User: The target is a DUF2004 domain-containing protein from the Chryseobacterium group: MKIIYYLFLILMLASCSKNSSQPKNDSSMKYFETLNFKNLTDSYISKDINIDGNKISIDLNFENNQPTTKELKNLNQFLDKLSKTVETNDSRIKSEFKSPNENSVKDYITHHLSEISTDELQHLIDVKDKSKTDEVRLLEKLRLKRIGIYPQDNNQYSVFDYTIGEELTQYLIVILTDKEGKIIDITMES

The starting design is a 63-residue minibinder: MRLTLAELIEELKRRFADSLREIVLERDADRFLYELADDGSVTAYDEDGNPVPVPVRVRFKRR

Where do they meet?

Reply: The binder's fourth strand runs along the target's C-terminal strand, D185 to S190, with backbone hydrogen bonds from binder V58 to target S190 and binder F60 to target M188. Nearby binder loops reach target Y150, Q170 and D107. Every complex here is a model, and every binding outcome is a prediction from those models, not a measurement.

User: Tell me what R21L, E26P, R27S and V58T together do to affinity for the target.

Reply: They lower predicted affinity, and the variant has no reliable placement. Binder R21 forms a salt bridge with target D185, which leucine cannot make, and proline lacks the carboxylate with which binder E26 can hydrogen-bond to target Y150. Binder positions 27 and 58 change too, so the cause stays open.

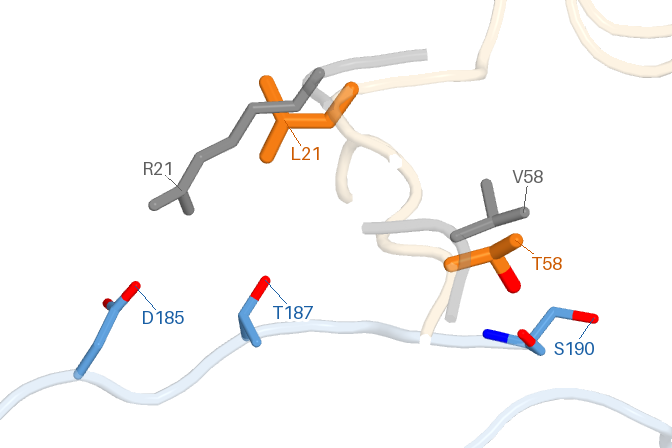
R21L and V58T overlaid on the earlier pose near target D185, T187 and S190, with old side chains gray, new ones orange and target residues blue. Each close-up shows one of several predicted models, with close polar atoms joined by dashes; the discussion ignores those that don't recur across predictions.

User: Does the R62K variant bind less well than the incumbent, our best design so far?

Reply: No, it is predicted to bind better and becomes the incumbent. The arginine rests against target N103, whereas the lysine grazes target S104, D107, D185 and I186. A positive charge near two aspartates may help, though such light contacts explain little.

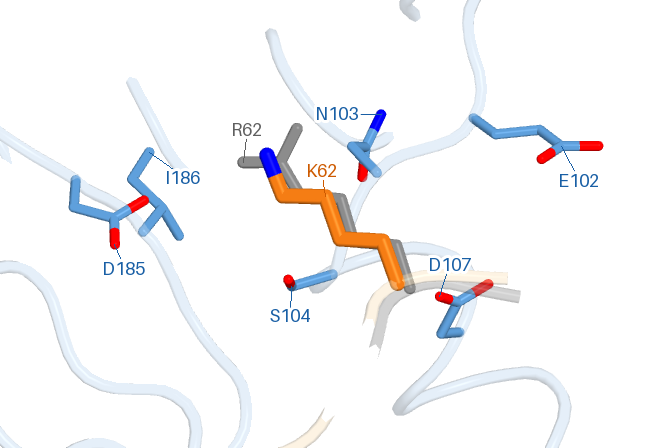
R62K with target N103, S104, D107, D185 and I186.

User: Hypothetically, would R57T make binding worse or better?

Reply: Far worse, by prediction, with no dependable pose. Despite lying near the positive target R146, binder R57 forms salt bridges with both target D161 and E189. Short, neutral threonine can replace neither, which probably explains the loss.

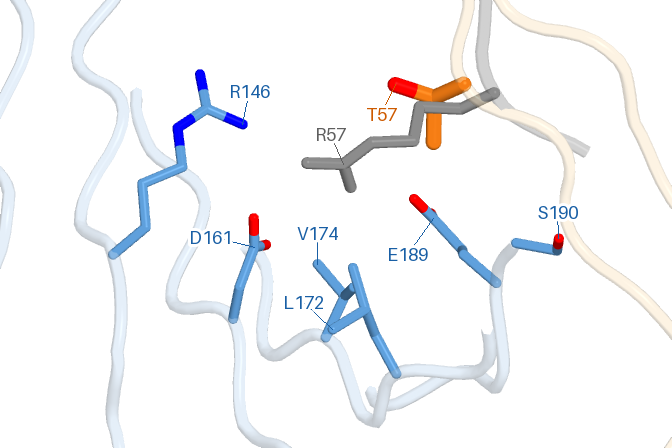
R57T overlaid on the earlier pose near target R146, D161 and E189.

User: Is the variant with E22D, R27D, F60P and K62R an improvement?

Reply: No, it is a predicted step backward, and its position is uncertain. Binder F60 lies against target Y171 and M188 to S190; proline removes both the ring and the backbone NH used in strand pairing. That is a plausible culprit, but binder R27, which contacts target F62 and E63, also reverses charge, and K62R undoes the earlier gain. Binder E22 has no lasting contact.

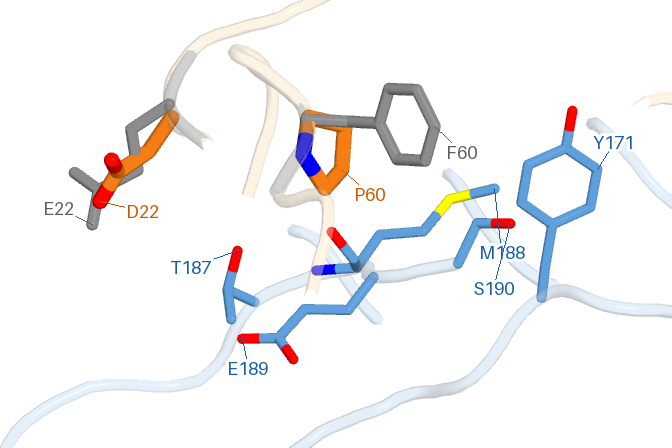
F60P and E22D overlaid on the earlier pose, with target Y171 and T187 to S190.

User: What do R27Y and R59Y together do to affinity?

Reply: They sharply lower predicted affinity, leaving no trustworthy pose. Binder R59 hydrogen-bonds to target Q156, lies along T187 and forms a salt bridge with E189; binder R27 hydrogen-bonds to the backbone of target F62. Tyrosines remove both positive charges and add stiff rings, and either could be responsible.

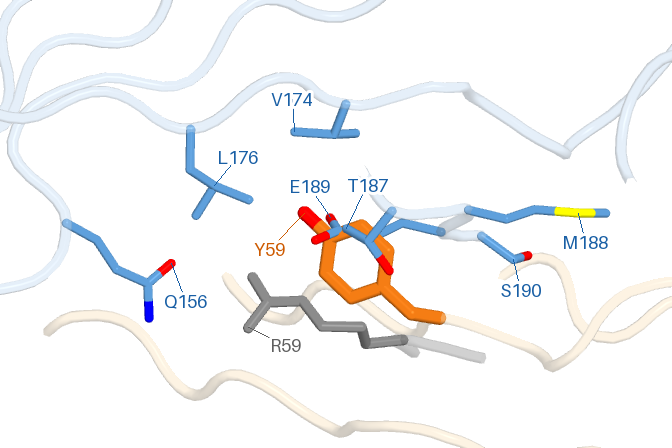
R59Y overlaid on the earlier pose near target Q156, T187 and E189.

User: Does the variant with R27D and K62Q bind less well than the incumbent?

Reply: Yes, less well in the model, and in a different pose. Binder D27 leaves target F62 and E63 and sits against target D42, a like charge. Binder Q62 moves to target Y171 and M188 to S190, where binder F60 lies in the incumbent. Losing positive charges beside acidic residues may drive this shift.

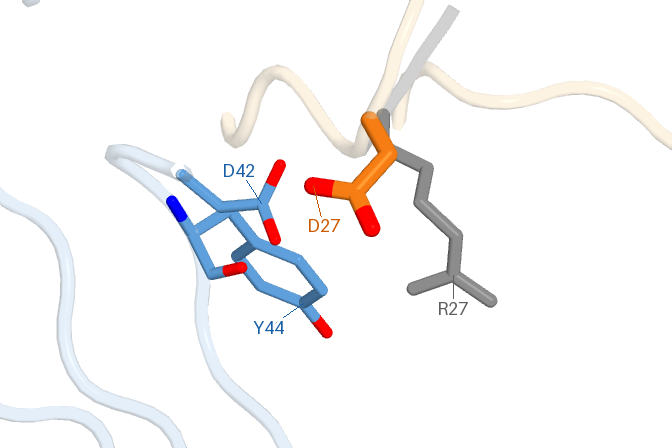
R27D near target D42 and Y44, with the old binder overlaid on the new pose.

User: Would R57G make binding worse or better?

Reply: Far worse, the prediction says, and the binder finds no clear seat. Glycine, like threonine, gives up the salt bridges to target D161 and E189, strengthening the inference that this position needs a long, positive side chain.

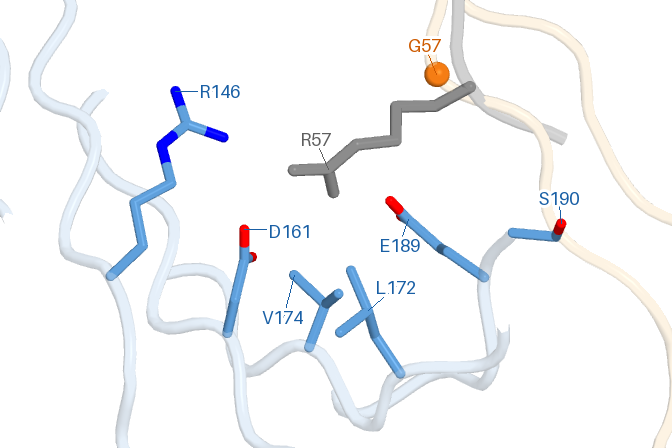
R57G overlaid on the earlier pose near target R146, D161 and E189.

User: Is R63S an improvement over the incumbent?

Reply: Yes, a predicted improvement, and it is carried forward. Serine keeps the backbone hydrogen bond to target D107 and trades arginine's packing there for another hydrogen bond. Binder K62 also gains a salt bridge with target D185, so the smaller neighbor may let the tail settle more favorably.

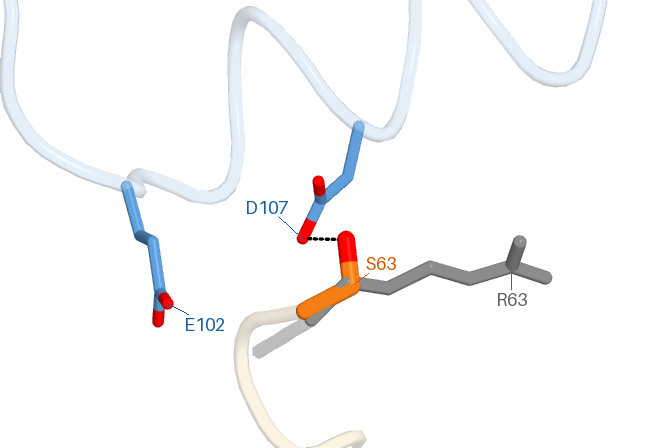
R63S with target E102 and D107.

User: Tell me what L20F does to affinity.

Reply: It lowers predicted affinity and changes the pose. Neither leucine nor phenylalanine at this binder loop position keeps contact with the target, so the contacts offer no explanation.

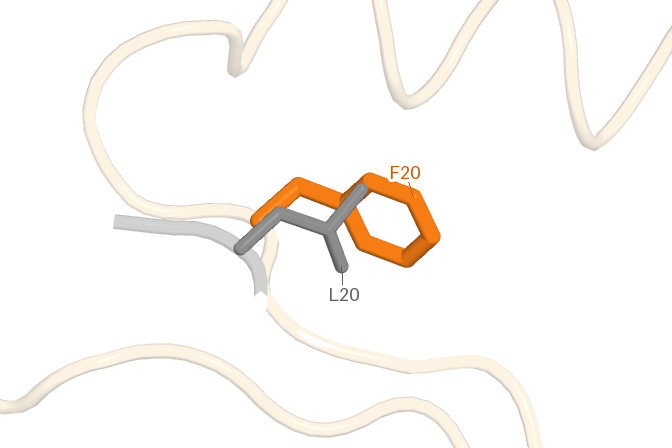
L20F, with the old binder overlaid on the new pose and no target residue close enough to draw.

User: Does the E26D variant bind less well than the incumbent?

Reply: Yes, it is predicted to bind far less well, without a convincing pose. Binder E26 both hydrogen-bonds to target Y150 and leans against it. Aspartate keeps the charge but is one carbon shorter, suggesting that reach matters.

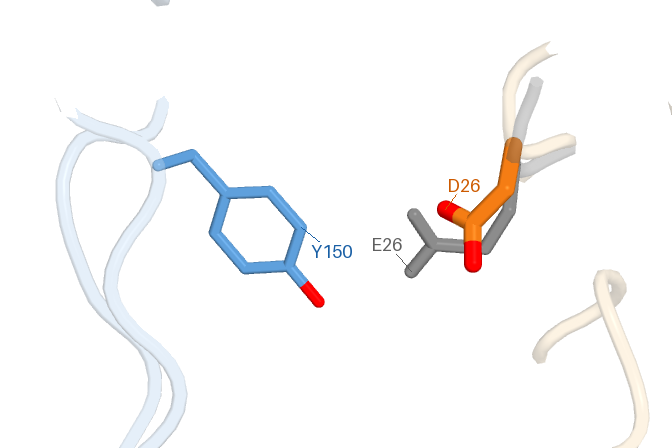
E26D overlaid on the earlier pose beside target Y150.

User: Would R14G, A17G, V42P and S63H together make binding worse or better?

Reply: Better, as modelled, and all four enter the incumbent. Binder positions 14, 17 and 42 have no persistent target contact before or after, and H63 keeps only the backbone hydrogen bond to target D107. Elsewhere, binder S41 gains a backbone hydrogen bond to target Q170, binder R57 nestles against target E189, and binder K62 hydrogen-bonds to the backbone of target I186. The fit may have adjusted indirectly, but no single mutation can be credited.

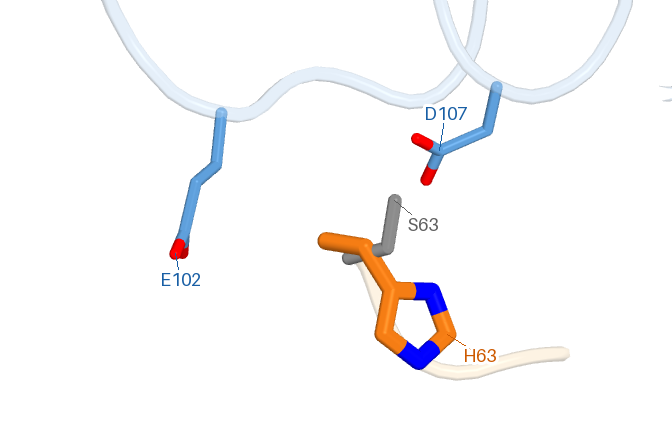
S63H with target E102 and D107.

User: Is V58S an improvement?

Reply: No, it is a large predicted step backward, with no secure placement. Binder V58 pairs with target S190 through its backbone, which serine could also do, so that contact doesn't explain it. Valine's branched, nonpolar side chain may help hold the strand in shape.

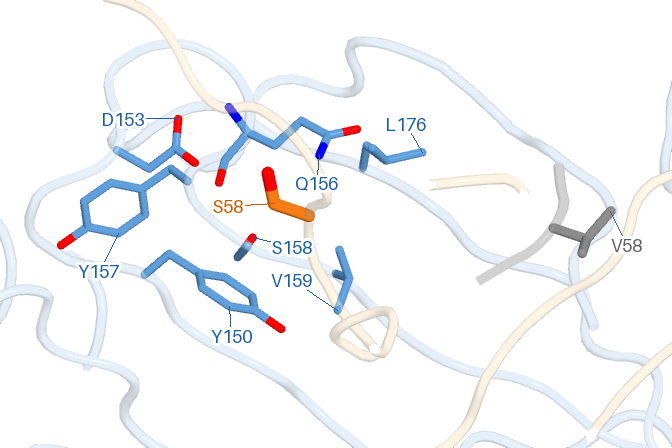
V58S overlaid on the earlier pose near target Y150, Q156 and L176.

User: What do L20F and R27K together do to affinity?

Reply: They raise predicted affinity, and both are kept. Binder F20 still makes no regular target contact. Like the arginine in the incumbent, binder K27 lies against target E63 and hydrogen-bonds to its backbone. Binder R57 gains contact with target S190, while binder S41 loses its packing against target Q170. Since L20F alone fares worse, R27K is tempting to credit, but that comparison uses an earlier incumbent.

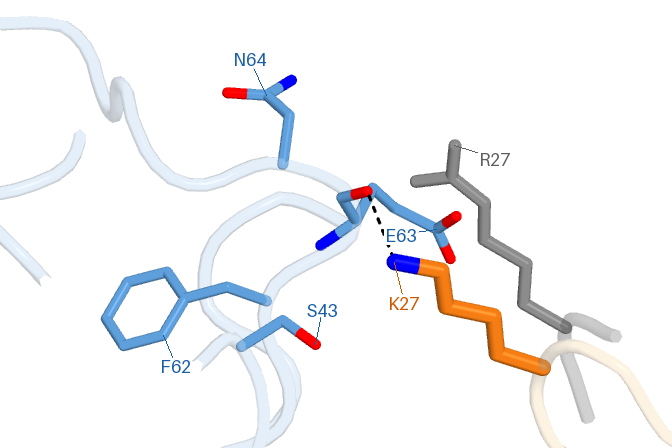
R27K with target S43, F62, E63 and N64.

User: Does the variant with V24E, E26T, K27L and R59F bind less well than the incumbent?

Reply: Yes, far less well by prediction, and its pose is unresolved. It replaces the binder side chains that hydrogen-bond to target Y150 and E63 and removes binder R59's salt bridge to target E189. It also puts an acid at binder position 24, close to that same E189. Any of these could contribute.

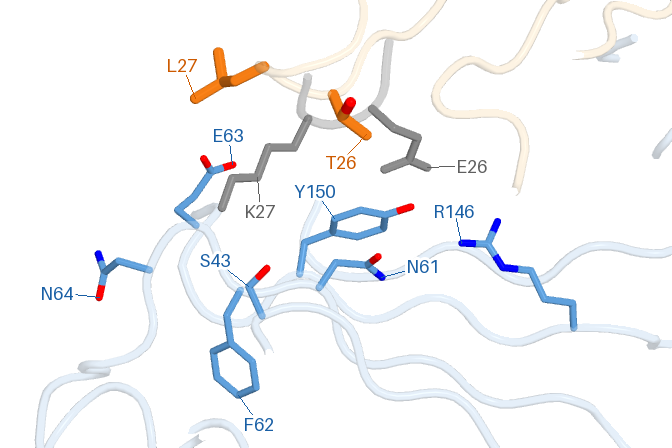
K27L and E26T overlaid on the earlier pose near target F62, E63 and Y150.

User: Hypothetically, would K62E make binding worse or better?

Reply: Far worse in the model, with an altered pose. The lysine's salt bridge to target D185 is lost, and the glutamate ends up against target Y171, M188 and E189, hydrogen-bonding to S190, much as the glutamine does. This suggests that a positive charge here helps keep the strand in register.

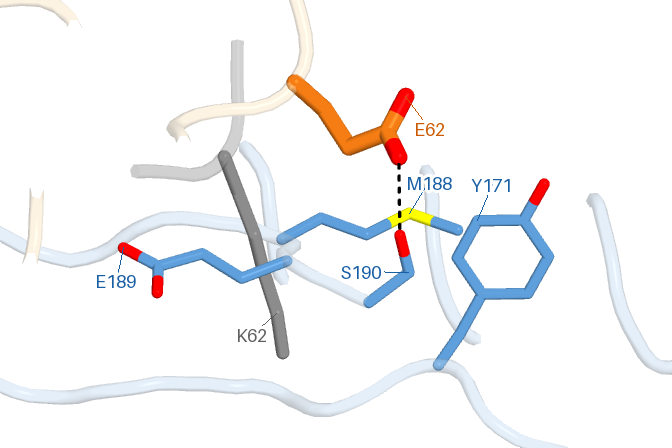
K62E near target Y171 and M188 to S190, with the old binder overlaid on the new pose.

User: Is V24L an improvement over the incumbent?

Reply: No, it is a large predicted step backward, with no well-defined pose. Binder V24, in the first strand, only brushes target E189, which hardly accounts for that. The larger leucine might crowd the interface or disturb the binder's sheet.

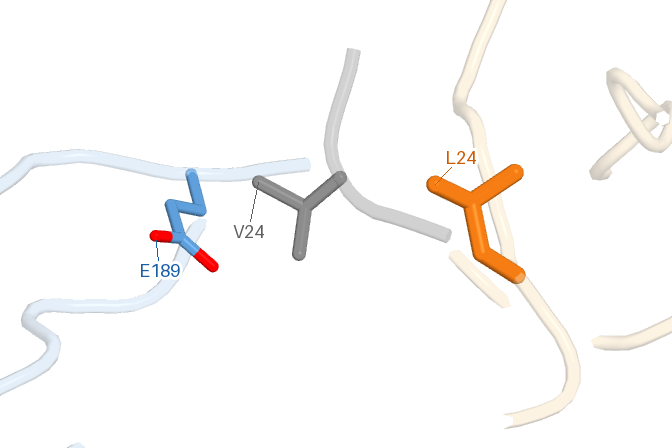
V24L overlaid on the earlier pose beside target E189.

User: Which design comes out best, and what does this target want?

Reply: The best carries R14G, A17G, L20F, R27K, V42P, R62K and R63H relative to the start. It is predicted to bind far better, with a confidently modelled interface: MRLTLAELIEELKGRFGDSFREIVLEKDADRFLYELADDGSPTAYDEDGNPVPVPVRVRFKKH

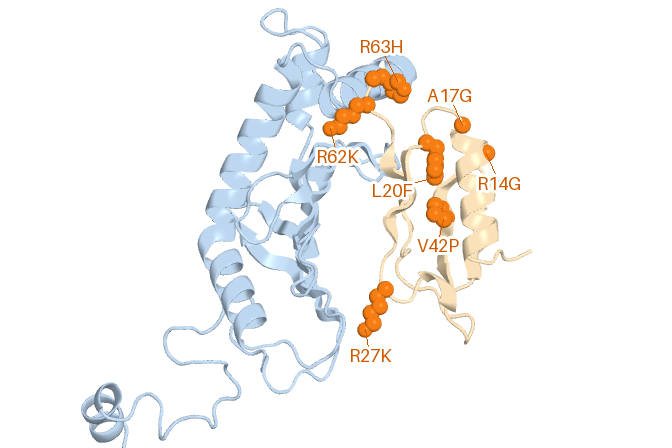
The final complex, with the target pale blue, the binder pale orange and side chains that differ from the start as orange spheres.

The predictions favor a binder strand paired with target M188 and S190, with valine at binder 58 and phenylalanine at 60 against target Y171. Around it they favor long, positive side chains: binder R57 for target D161 and E189, binder R59 for E189, and binder K62 and R21 for D185. They also favor a full-length glutamate at binder 26 for target Y150 and lysine or arginine at binder 27 beside target E63. Binder 63 holds target D107 through its backbone and accepts several side chains. The evidence for binder 21, 27, 59 and 60 rests on contacts and combined mutations, so it is less certain.

The predictions disfavor small, neutral residues at binder 57, an acid at 62, a shortened acid at 26, serine at 58 and leucine at 24.